Q: The target is a bacterial RadC-like JAB domain-containing protein: MFELKFEDKVKVWKDLRTNLETHPRPFEALLHFVSKLPRSSSKTNAWDPKAKIEPWHLIEKDAFTEYEIAQLTAYTLQLTDRFCSSQIEIHISKETKKSILLYLVTVDNFIVIGYNNGITTVEELPTTVVSQKIYKMPTLN

The starting binder is an antibody Fv, numbered sequentially along each chain: VH: QVQLVESGGGLVKPGGSLRLSCAASGFTFDDYVMTWIRQAPGQGLEWVSYIFVDGSWTYYADSVKGRFTISRDNAKNSLFLQMNSLRVEDTAVYYCARDDLDIGLDVWGQGTTVTVSS VL: DIQMTQSPSSLSASVGDRVTITCRASQSIRRYVNWYQQKPGKAPKLLIYAASTLQSGVPSRFSGSGSGTDFTLTISSLQPEDFATYYCQQIYDSPKTTFGQGTRLEIK

A model of the two together, with the target as the first chain:
Amino acid sequence: MFELKFEDKVKVWKDLRTNLETHPRPFEALLHFVSKLPRSSSKTNAWDPKAKIEPWHLIEKDAFTEYEIAQLTAYTLQLTDRFCSSQIEIHISKETKKSILLYLVTVDNFIVIGYNNGITTVEELPTTVVSQKIYKMPTLN
Amino acid sequence: QVQLVESGGGLVKPGGSLRLSCAASGFTFDDYVMTWIRQAPGQGLEWVSYIFVDGSWTYYADSVKGRFTISRDNAKNSLFLQMNSLRVEDTAVYYCARDDLDIGLDVWGQGTTVTVSS
Amino acid sequence: DIQMTQSPSSLSASVGDRVTITCRASQSIRRYVNWYQQKPGKAPKLLIYAASTLQSGVPSRFSGSGSGTDFTLTISSLQPEDFATYYCQQIYDSPKTTFGQGTRLEIK
Repeated sequence: MFELKFEDKVKVWKDLRTNLETHPRPFEALLHFVSKLPRSSSKTNAWDPKAKIEPWHLIEKDAFTEYEIAQLTAYTLQLTDRFCSSQIEIHISKETKKSILLYLVTVDNFIVIGYNNGITTVEELPTTVVSQKIYKMPTLN
Repeated sequence: QVQLVESGGGLVKPGGSLRLSCAASGFTFDDYVMTWIRQAPGQGLEWVSYIFVDGSWTYYADSVKGRFTISRDNAKNSLFLQMNSLRVEDTAVYYCARDDLDIGLDVWGQGTTVTVSS
Repeated sequence: DIQMTQSPSSLSASVGDRVTITCRASQSIRRYVNWYQQKPGKAPKLLIYAASTLQSGVPSRFSGSGSGTDFTLTISSLQPEDFATYYCQQIYDSPKTTFGQGTRLEIK
């Protein structure tokens, strides 16, 4: 995707969203897709609401910060009929044992995407992972 | 040409350890989730362990949790299962299987036999 | 965990018969069921995924149906090479997965 023209990036992203509509393992499929995206060493100030990127600008990028991966994950789910009504949140969380920040996406306060680059549940998330800031994704029309 | 080949099975006493290997060829290994499935003599299939495409996310059946460790080396197209504190009930044929997320376990190895006997 | 219960445990049938094997999940798993065939001494082979989709290279006499909790594998005209054990698998709560206990199909 990162080597494509904008029109082709849009098509690849739309094909992903179409596949998620009936996918048996939609969160794993989404995680697999984002795991292939090039990562940026740049830092985004995720605490600043003005750092929010609109979906079209985000998909146009050639490399992604960890926060931008979380944003893309959340937008991808929102833009499906399957998950458009789900409660989707981005959590800036701290792993207190390691003093590192994590960018987690929650779905319906049950599924957690991005912990150890995997999928878990709110119940199974270690108590040492503490949410510091929550962005509740607004309903898209 | 898509192929998975297990090795490392054998006879071991209870409490012992074994390391299973699975060599993959004919496909892009790091595009696939990998799993271990076992089958005790005369019994059905039992899922054992799961490892995500990049190796960063693993999951285990309750019966092996804390005793078995799955790992992969994507540069060497290899999957591993370290089995510690082996019990008689771990006796089985162990299969590695490729998991295509769109499909399921679409390619299996021939299996390697682990016998845990006192 | 999601339990998968197959029936029957074993079945005898003649060449040319229509054979039906069922699988019941302990909760709704939509259509996220796969079916496998295992011949003696061999690894399992995927036949059907997503309840009803035939894997490439699988003969068209095999079909799958169902959604929710009840699923079937059907062989429309049994062939001698279909002697095997058949397993269903749920992939609804991946990475966890469970198989049915198996159905052994014997040719009369």

Where does it sit?

A: Every structure and outcome here is a model's prediction, not a measurement. The site spans a target loop carrying His23, Pro24 and Arg25, the following helix with Glu28, Leu31, His32 and Lys36, and a strand from Asn117 to Ile119. Heavy-chain CDR-H1 and CDR-H2 face the helix, with CDR-H2 also reaching the strand, while CDR-H3 and the light chain gather around the loop. Each round is compared with the incumbent, the best design so far.

Q: What does light-chain I91V do?

A: It is predicted to be deleterious. In CDR-L3, Ile91 rests against target Pro24, which the shorter valine only grazes. Heavy-chain Asp100 and Leu101 also lose their backbone hydrogen bonds to target Arg25, suggesting that isoleucine helps keep this loop seated.

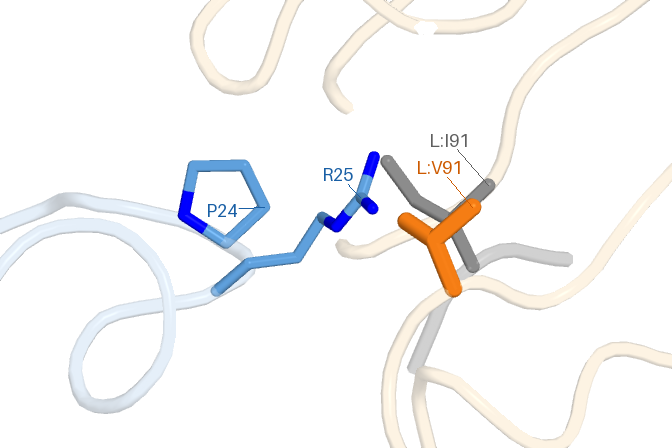
Light-chain I91V beside target Pro24 and Arg25, with the old side chain gray, the new one orange and target residues blue. Each close-up shows one of several predicted models, with close polar atoms joined by dashes; some don't hold up in repeat predictions, and the text doesn't count them.

Q: And light-chain Y32A, in CDR-L1?

A: This mutation is predicted to be beneficial and enters the incumbent. Tyrosine lies against target His23 and Pro24 and hydrogen-bonds to Arg82 and the His23 backbone. Alanine keeps only the Pro24 contact, while light-chain Ile91 gains one with target Arg25. The lost bonds don't explain a gain; perhaps removing the ring lets the loop settle better.

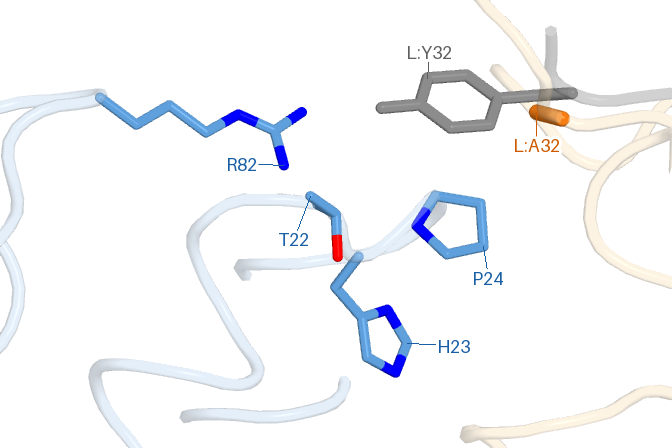
Light-chain Y32A with target Thr22, His23, Pro24 and Arg82.

Q: How does heavy-chain S56A fare?

A: It is predicted to be beneficial and is carried forward. This CDR-H2 serine sits against target Asn117, whereas alanine just brushes Asn116 and Asn117. Nearby heavy-chain Asp54 gains a hydrogen bond to Asn117, so the benefit may come through that neighbour.

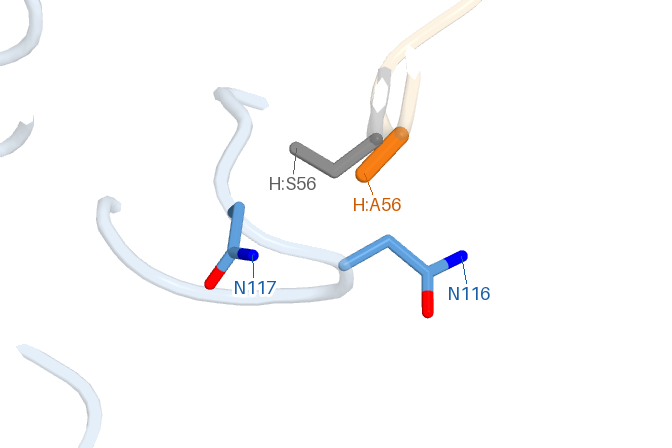
Heavy-chain S56A near target Asn116 and Asn117.

Q: What about light-chain S94P?

A: The prediction is strongly deleterious. Ser94, in CDR-L3, lies against target Arg25 and hydrogen-bonds to Glu28. Proline touches Glu28 but has no donor to offer it. A new salt bridge from light-chain Lys96 to target Glu124 apparently cannot compensate.

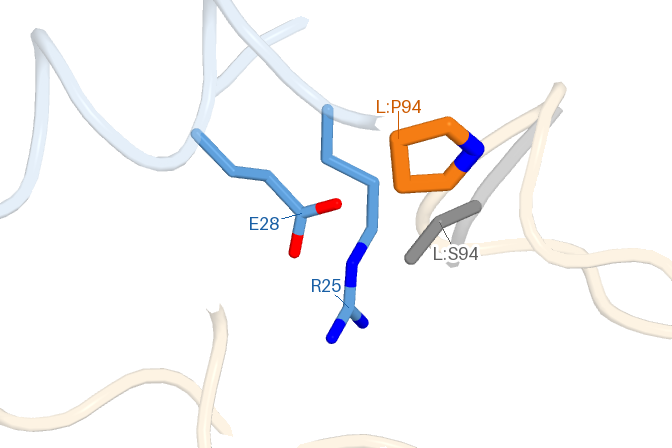
Light-chain S94P with target Arg25 and Glu28.

Q: Take heavy-chain W57F/L101Y together.

A: The pair is predicted to be strongly deleterious. In the incumbent, CDR-H2 Trp57 covers target Glu28, Leu31, Gly118 and Ile119. CDR-H3 Leu101 rests on target Glu28 and His32, with backbone hydrogen bonds to His23 and Arg25. The variant cannot be placed reliably on the target. A smaller ring at 57 or crowding at 101 could be responsible, but this round cannot separate them.

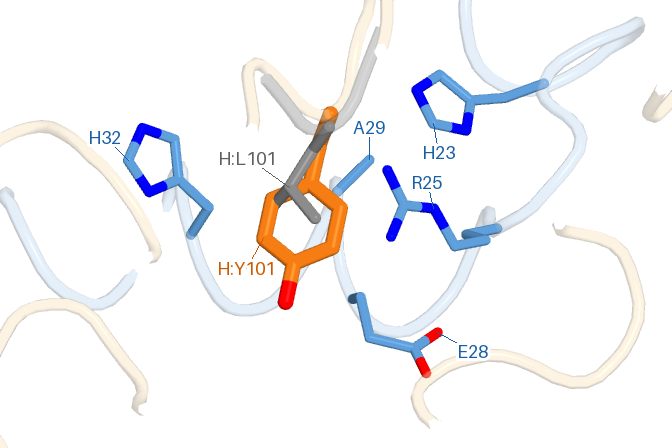
Heavy-chain L101Y with target His23, Arg25, Glu28, Ala29 and His32.

Q: What happens with light-chain R30Y?

A: It is predicted to be neutral, so arginine stays. That CDR-L1 arginine sits near another positive charge, target Arg82. Tyrosine removes the pairing, touches target Thr22 and Pro24, and hydrogen-bonds to the Thr22 backbone. These contacts look favorable and don't explain the lack of a gain.

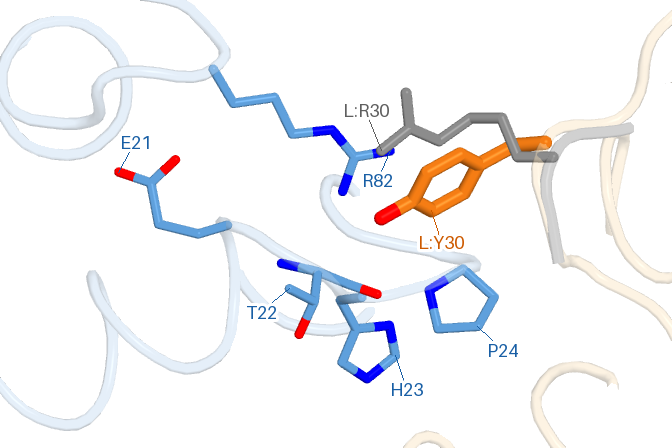
Light-chain R30Y with target Glu21, Thr22, His23, Pro24 and Arg82.

Q: And light-chain S94A?

A: Alanine is predicted to be strongly deleterious. It preserves serine's contact with target Arg25 but loses the hydrogen bond to Glu28. Proline loses that bond too, which points to the hydroxyl as the important feature.

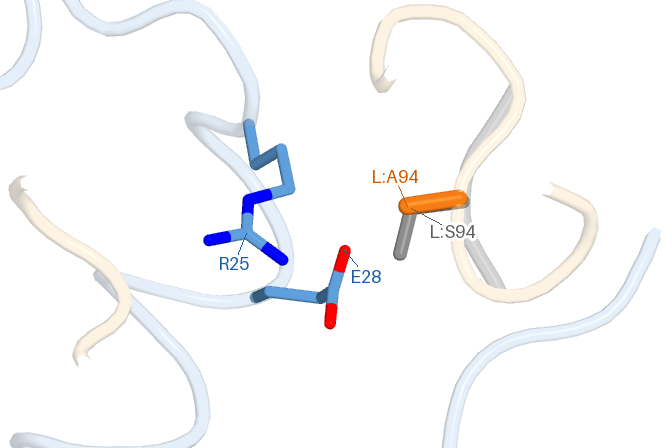
Light-chain S94A beside target Arg25 and Glu28.

Q: How about heavy-chain D31E/D99T?

A: Together they are predicted to be strongly deleterious. Asp31, in CDR-H1, forms a salt bridge with target Lys36 and a backbone hydrogen bond to His32. Asp99, in CDR-H3, pairs with target Arg25. One mutation lengthens an acid and the other removes one, but with no dependable pose for the variant, this round singles out neither.

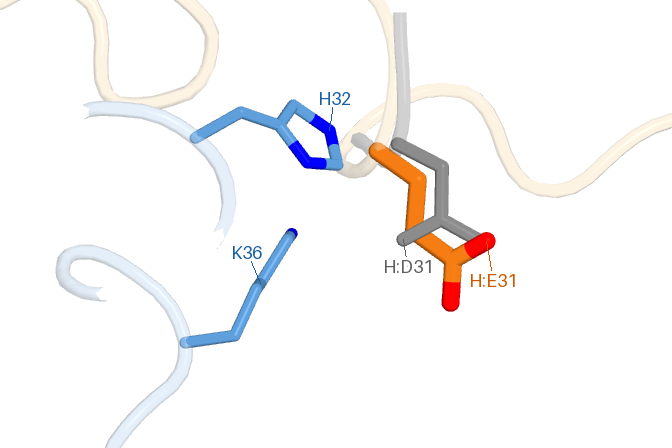
Heavy-chain D31E near target His32 and Lys36, with the variant laid onto the earlier design's pose.

Q: What does heavy-chain D30P change?

A: The predicted effect is neutral, and the incumbent stands. Asp30, in CDR-H1, makes a backbone hydrogen bond to target Lys36, while proline has no lasting target contact. That bond seems dispensable in this design.

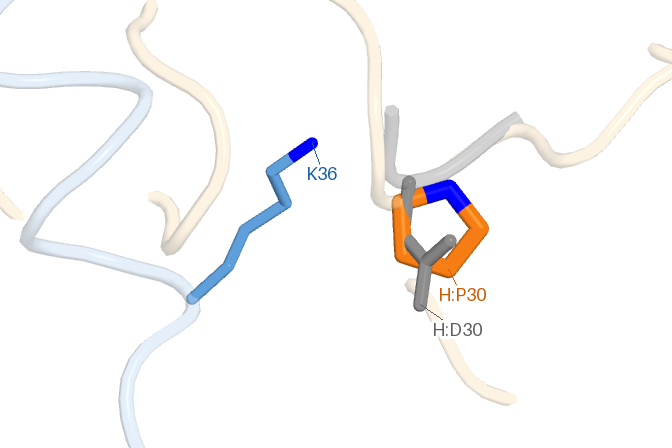
Heavy-chain D30P near target Lys36.

Q: And heavy-chain V53Q, in CDR-H2?

A: Glutamine is predicted to be strongly deleterious. Valine only skims target His32, Ser35 and Lys36. Glutamine hydrogen-bonds to His32, but heavy-chain Asp31 loses its backbone bond to that same residue. The polar side chain may be displacing a more useful interaction.

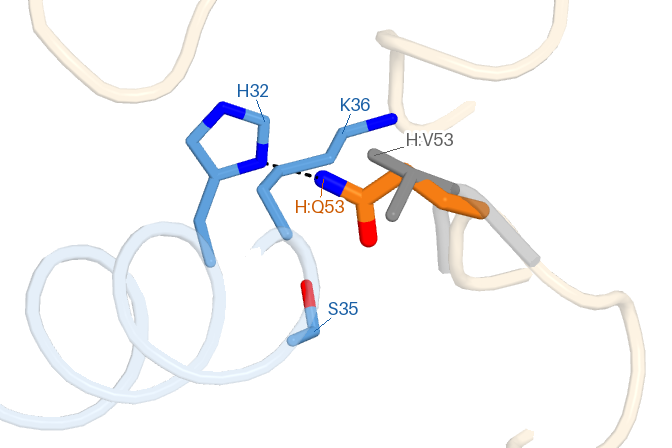
Heavy-chain V53Q with target His32, Ser35 and Lys36.

Q: What comes of heavy-chain G104D?

A: It is predicted to be deleterious. This CDR-H3 glycine hardly meets target Arg25, and aspartate adds a salt bridge to it. However, heavy-chain Asp100 loses its backbone bond to Arg25, and light-chain Ile91 loses contact with target Pro24. The added side chain probably disturbs the existing fit.

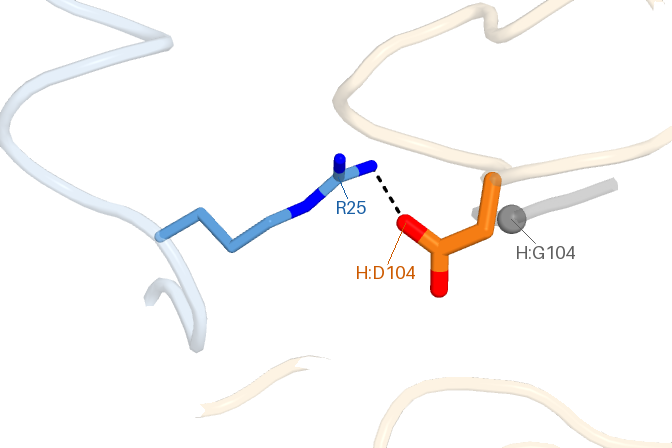
Heavy-chain G104D beside target Arg25.

Q: What about light-chain I91E?

A: The prediction is deleterious. Isoleucine lies against target Pro24 and Arg25; glutamate keeps the Arg25 contact and adds a salt bridge, but gives up Pro24. As with valine, the backbone bonds from heavy-chain Asp100 and Leu101 to Arg25 disappear. Nonpolar bulk against Pro24 seems more valuable than extra charge.

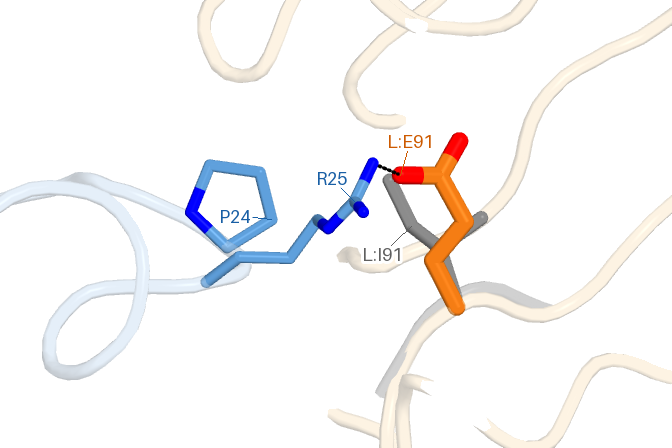
Light-chain I91E with target Pro24 and Arg25.

Q: How does heavy-chain W57M do?

A: This mutation is predicted to be strongly deleterious. Tryptophan spans the target's helix and strand, whereas methionine touches Asn116 and Gly118 and lets go of Glu28, Leu31 and Ile119. Heavy-chain Tyr59 gains a hydrogen bond to the target Ile119 backbone, but the broad indole ring appears hard to replace.

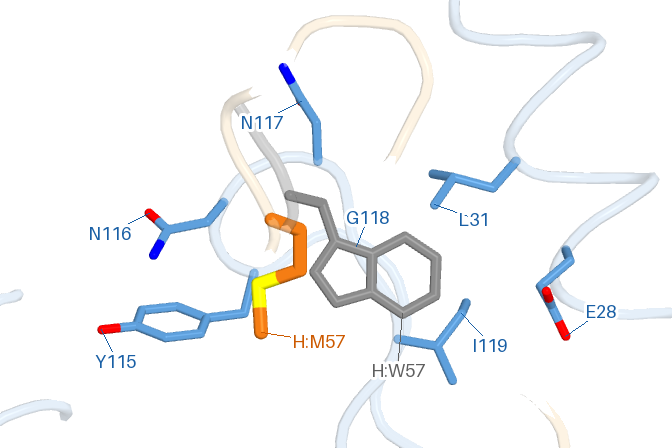
Heavy-chain W57M with target Glu28, Leu31 and Tyr115 through Ile119.

Q: And heavy-chain D99T alone?

A: On its own it is predicted to be strongly deleterious. Uncharged threonine cannot reproduce aspartate's salt bridge with target Arg25, and again no trustworthy pose emerges. This mutation could therefore account for the D31E/D99T result, leaving the effect of D31E unknown.

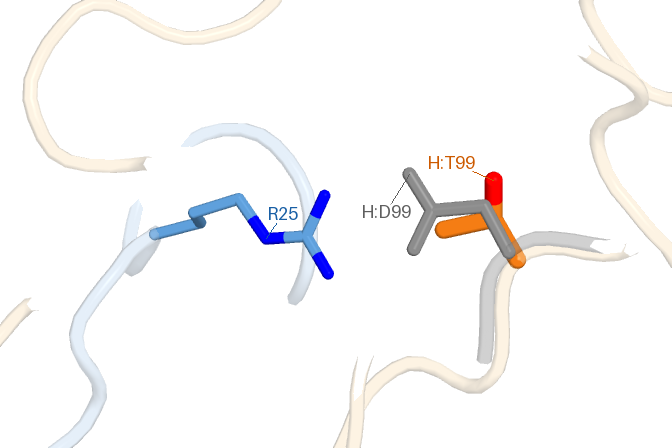
Heavy-chain D99T near target Arg25, with the variant laid onto the earlier design's pose.

Q: What about V53I/R31N, the first heavy-chain and the second light-chain?

A: The combination is predicted to be beneficial and becomes the incumbent. Ile53 settles against target His32 and Lys36, which valine only skims, plausibly adding nonpolar contact without glutamine's competing amide. In CDR-L1, Asn31 hydrogen-bonds to the target Thr22 backbone, where arginine has no stable contact in the previous incumbent. Heavy-chain Asp30 also gains a salt bridge with target Lys36. Neither mutation can take the credit alone.

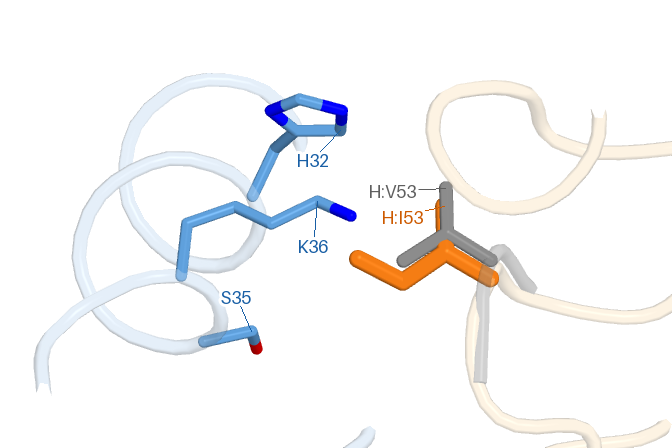
Heavy-chain V53I with target His32, Ser35 and Lys36.

Q: What does heavy-chain I103V do?

A: It is predicted to be neutral and is not kept. Both side chains make only glancing contact with target Arg25, so the extra methyl group at this CDR-H3 position probably contributes little.

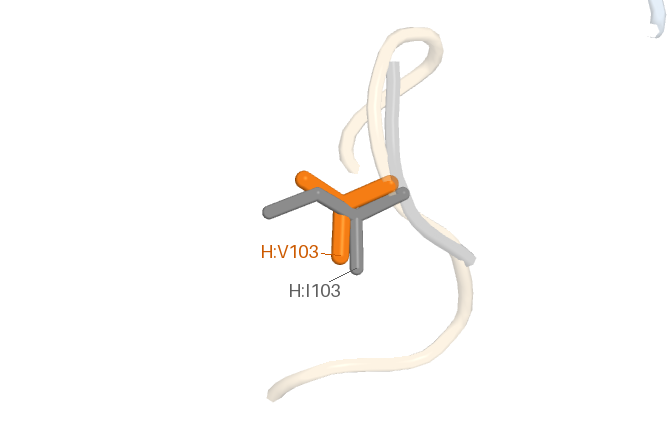
Heavy-chain I103V, with no target residue close enough to be drawn.

Q: And heavy-chain F52P?

A: Proline here is predicted to be strongly deleterious. Phe52, in CDR-H2, lies against target Leu31 and His32, while proline holds no consistent contact. Heavy-chain Trp57 trades target Glu28 for Tyr115 and Asn116, and heavy-chain Asp30 loses both links to target Lys36. Losing the ring, perhaps along with proline's backbone constraint, seems to shift the heavy chain on the helix.

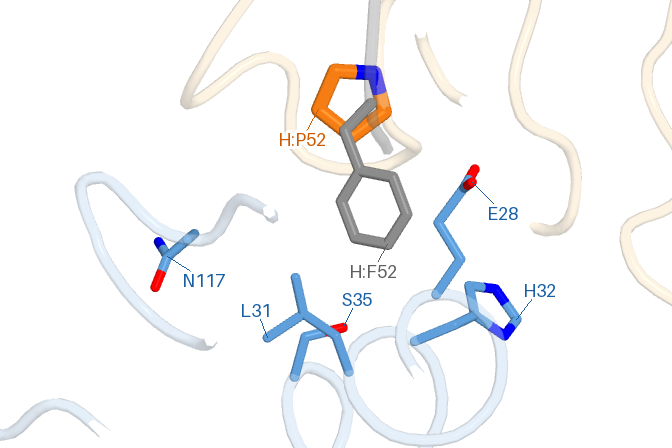
Heavy-chain F52P with target Glu28, Leu31, His32, Ser35 and Asn117.

Q: Which design comes out best overall?

A: The one carrying heavy-chain V53I/S56A and light-chain R31N/Y32A. It is predicted to be much better than the start, with a confidently modelled interface.

Its sequence is: VH: QVQLVESGGGLVKPGGSLRLSCAASGFTFDDYVMTWIRQAPGQGLEWVSYIFIDGAWTYYADSVKGRFTISRDNAKNSLFLQMNSLRVEDTAVYYCARDDLDIGLDVWGQGTTVTVSS VL: DIQMTQSPSSLSASVGDRVTITCRASQSIRNAVNWYQQKPGKAPKLLIYAASTLQSGVPSRFSGSGSGTDFTLTISSLQPEDFATYYCQQIYDSPKTTFGQGTRLEIK

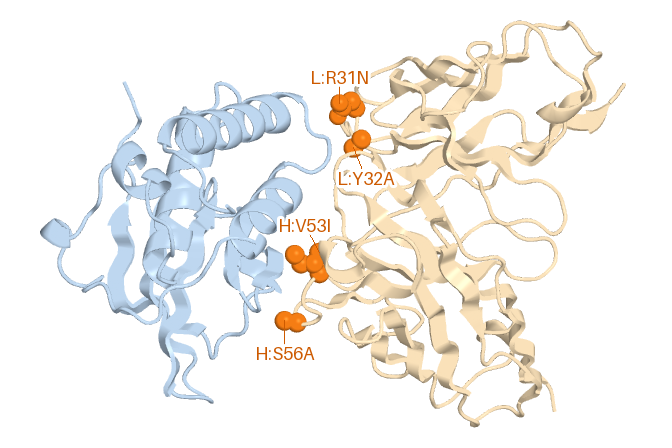
The whole final complex, with the target pale blue, the binder pale orange and the side chains that differ from the start as orange spheres.

Q: What does this target want from a binder?

A: Around target Pro24 and Arg25, the predictions favor heavy-chain Asp99 for the salt bridge, undisturbed backbone hydrogen bonds from heavy-chain Asp100 and Leu101, and nonpolar light-chain Ile91, with small alanine preferred over tyrosine at light-chain 32. Target Glu28 appears to need a donor, such as the hydroxyl of light-chain Ser94.

Along the helix and strand, they favor the aromatic rings of heavy-chain Phe52 and Trp57, with alanine at heavy-chain 56 and neighbouring Asp54 reaching target Asn117. Hydrophobic heavy-chain Ile53 and polar light-chain Asn31 are supported as a pair. Heavy-chain 30 and 103 and light-chain 30 tolerate the replacements tried.

The predictions argue against shrinking those aromatic rings or light-chain Ile91, removing the heavy-chain Asp99 charge or light-chain Ser94 hydroxyl, and placing glutamine at heavy-chain 53. They also disfavor extra acids at heavy-chain 104 or light-chain 91, where a new salt bridge to target Arg25 comes at the expense of contacts already holding that loop.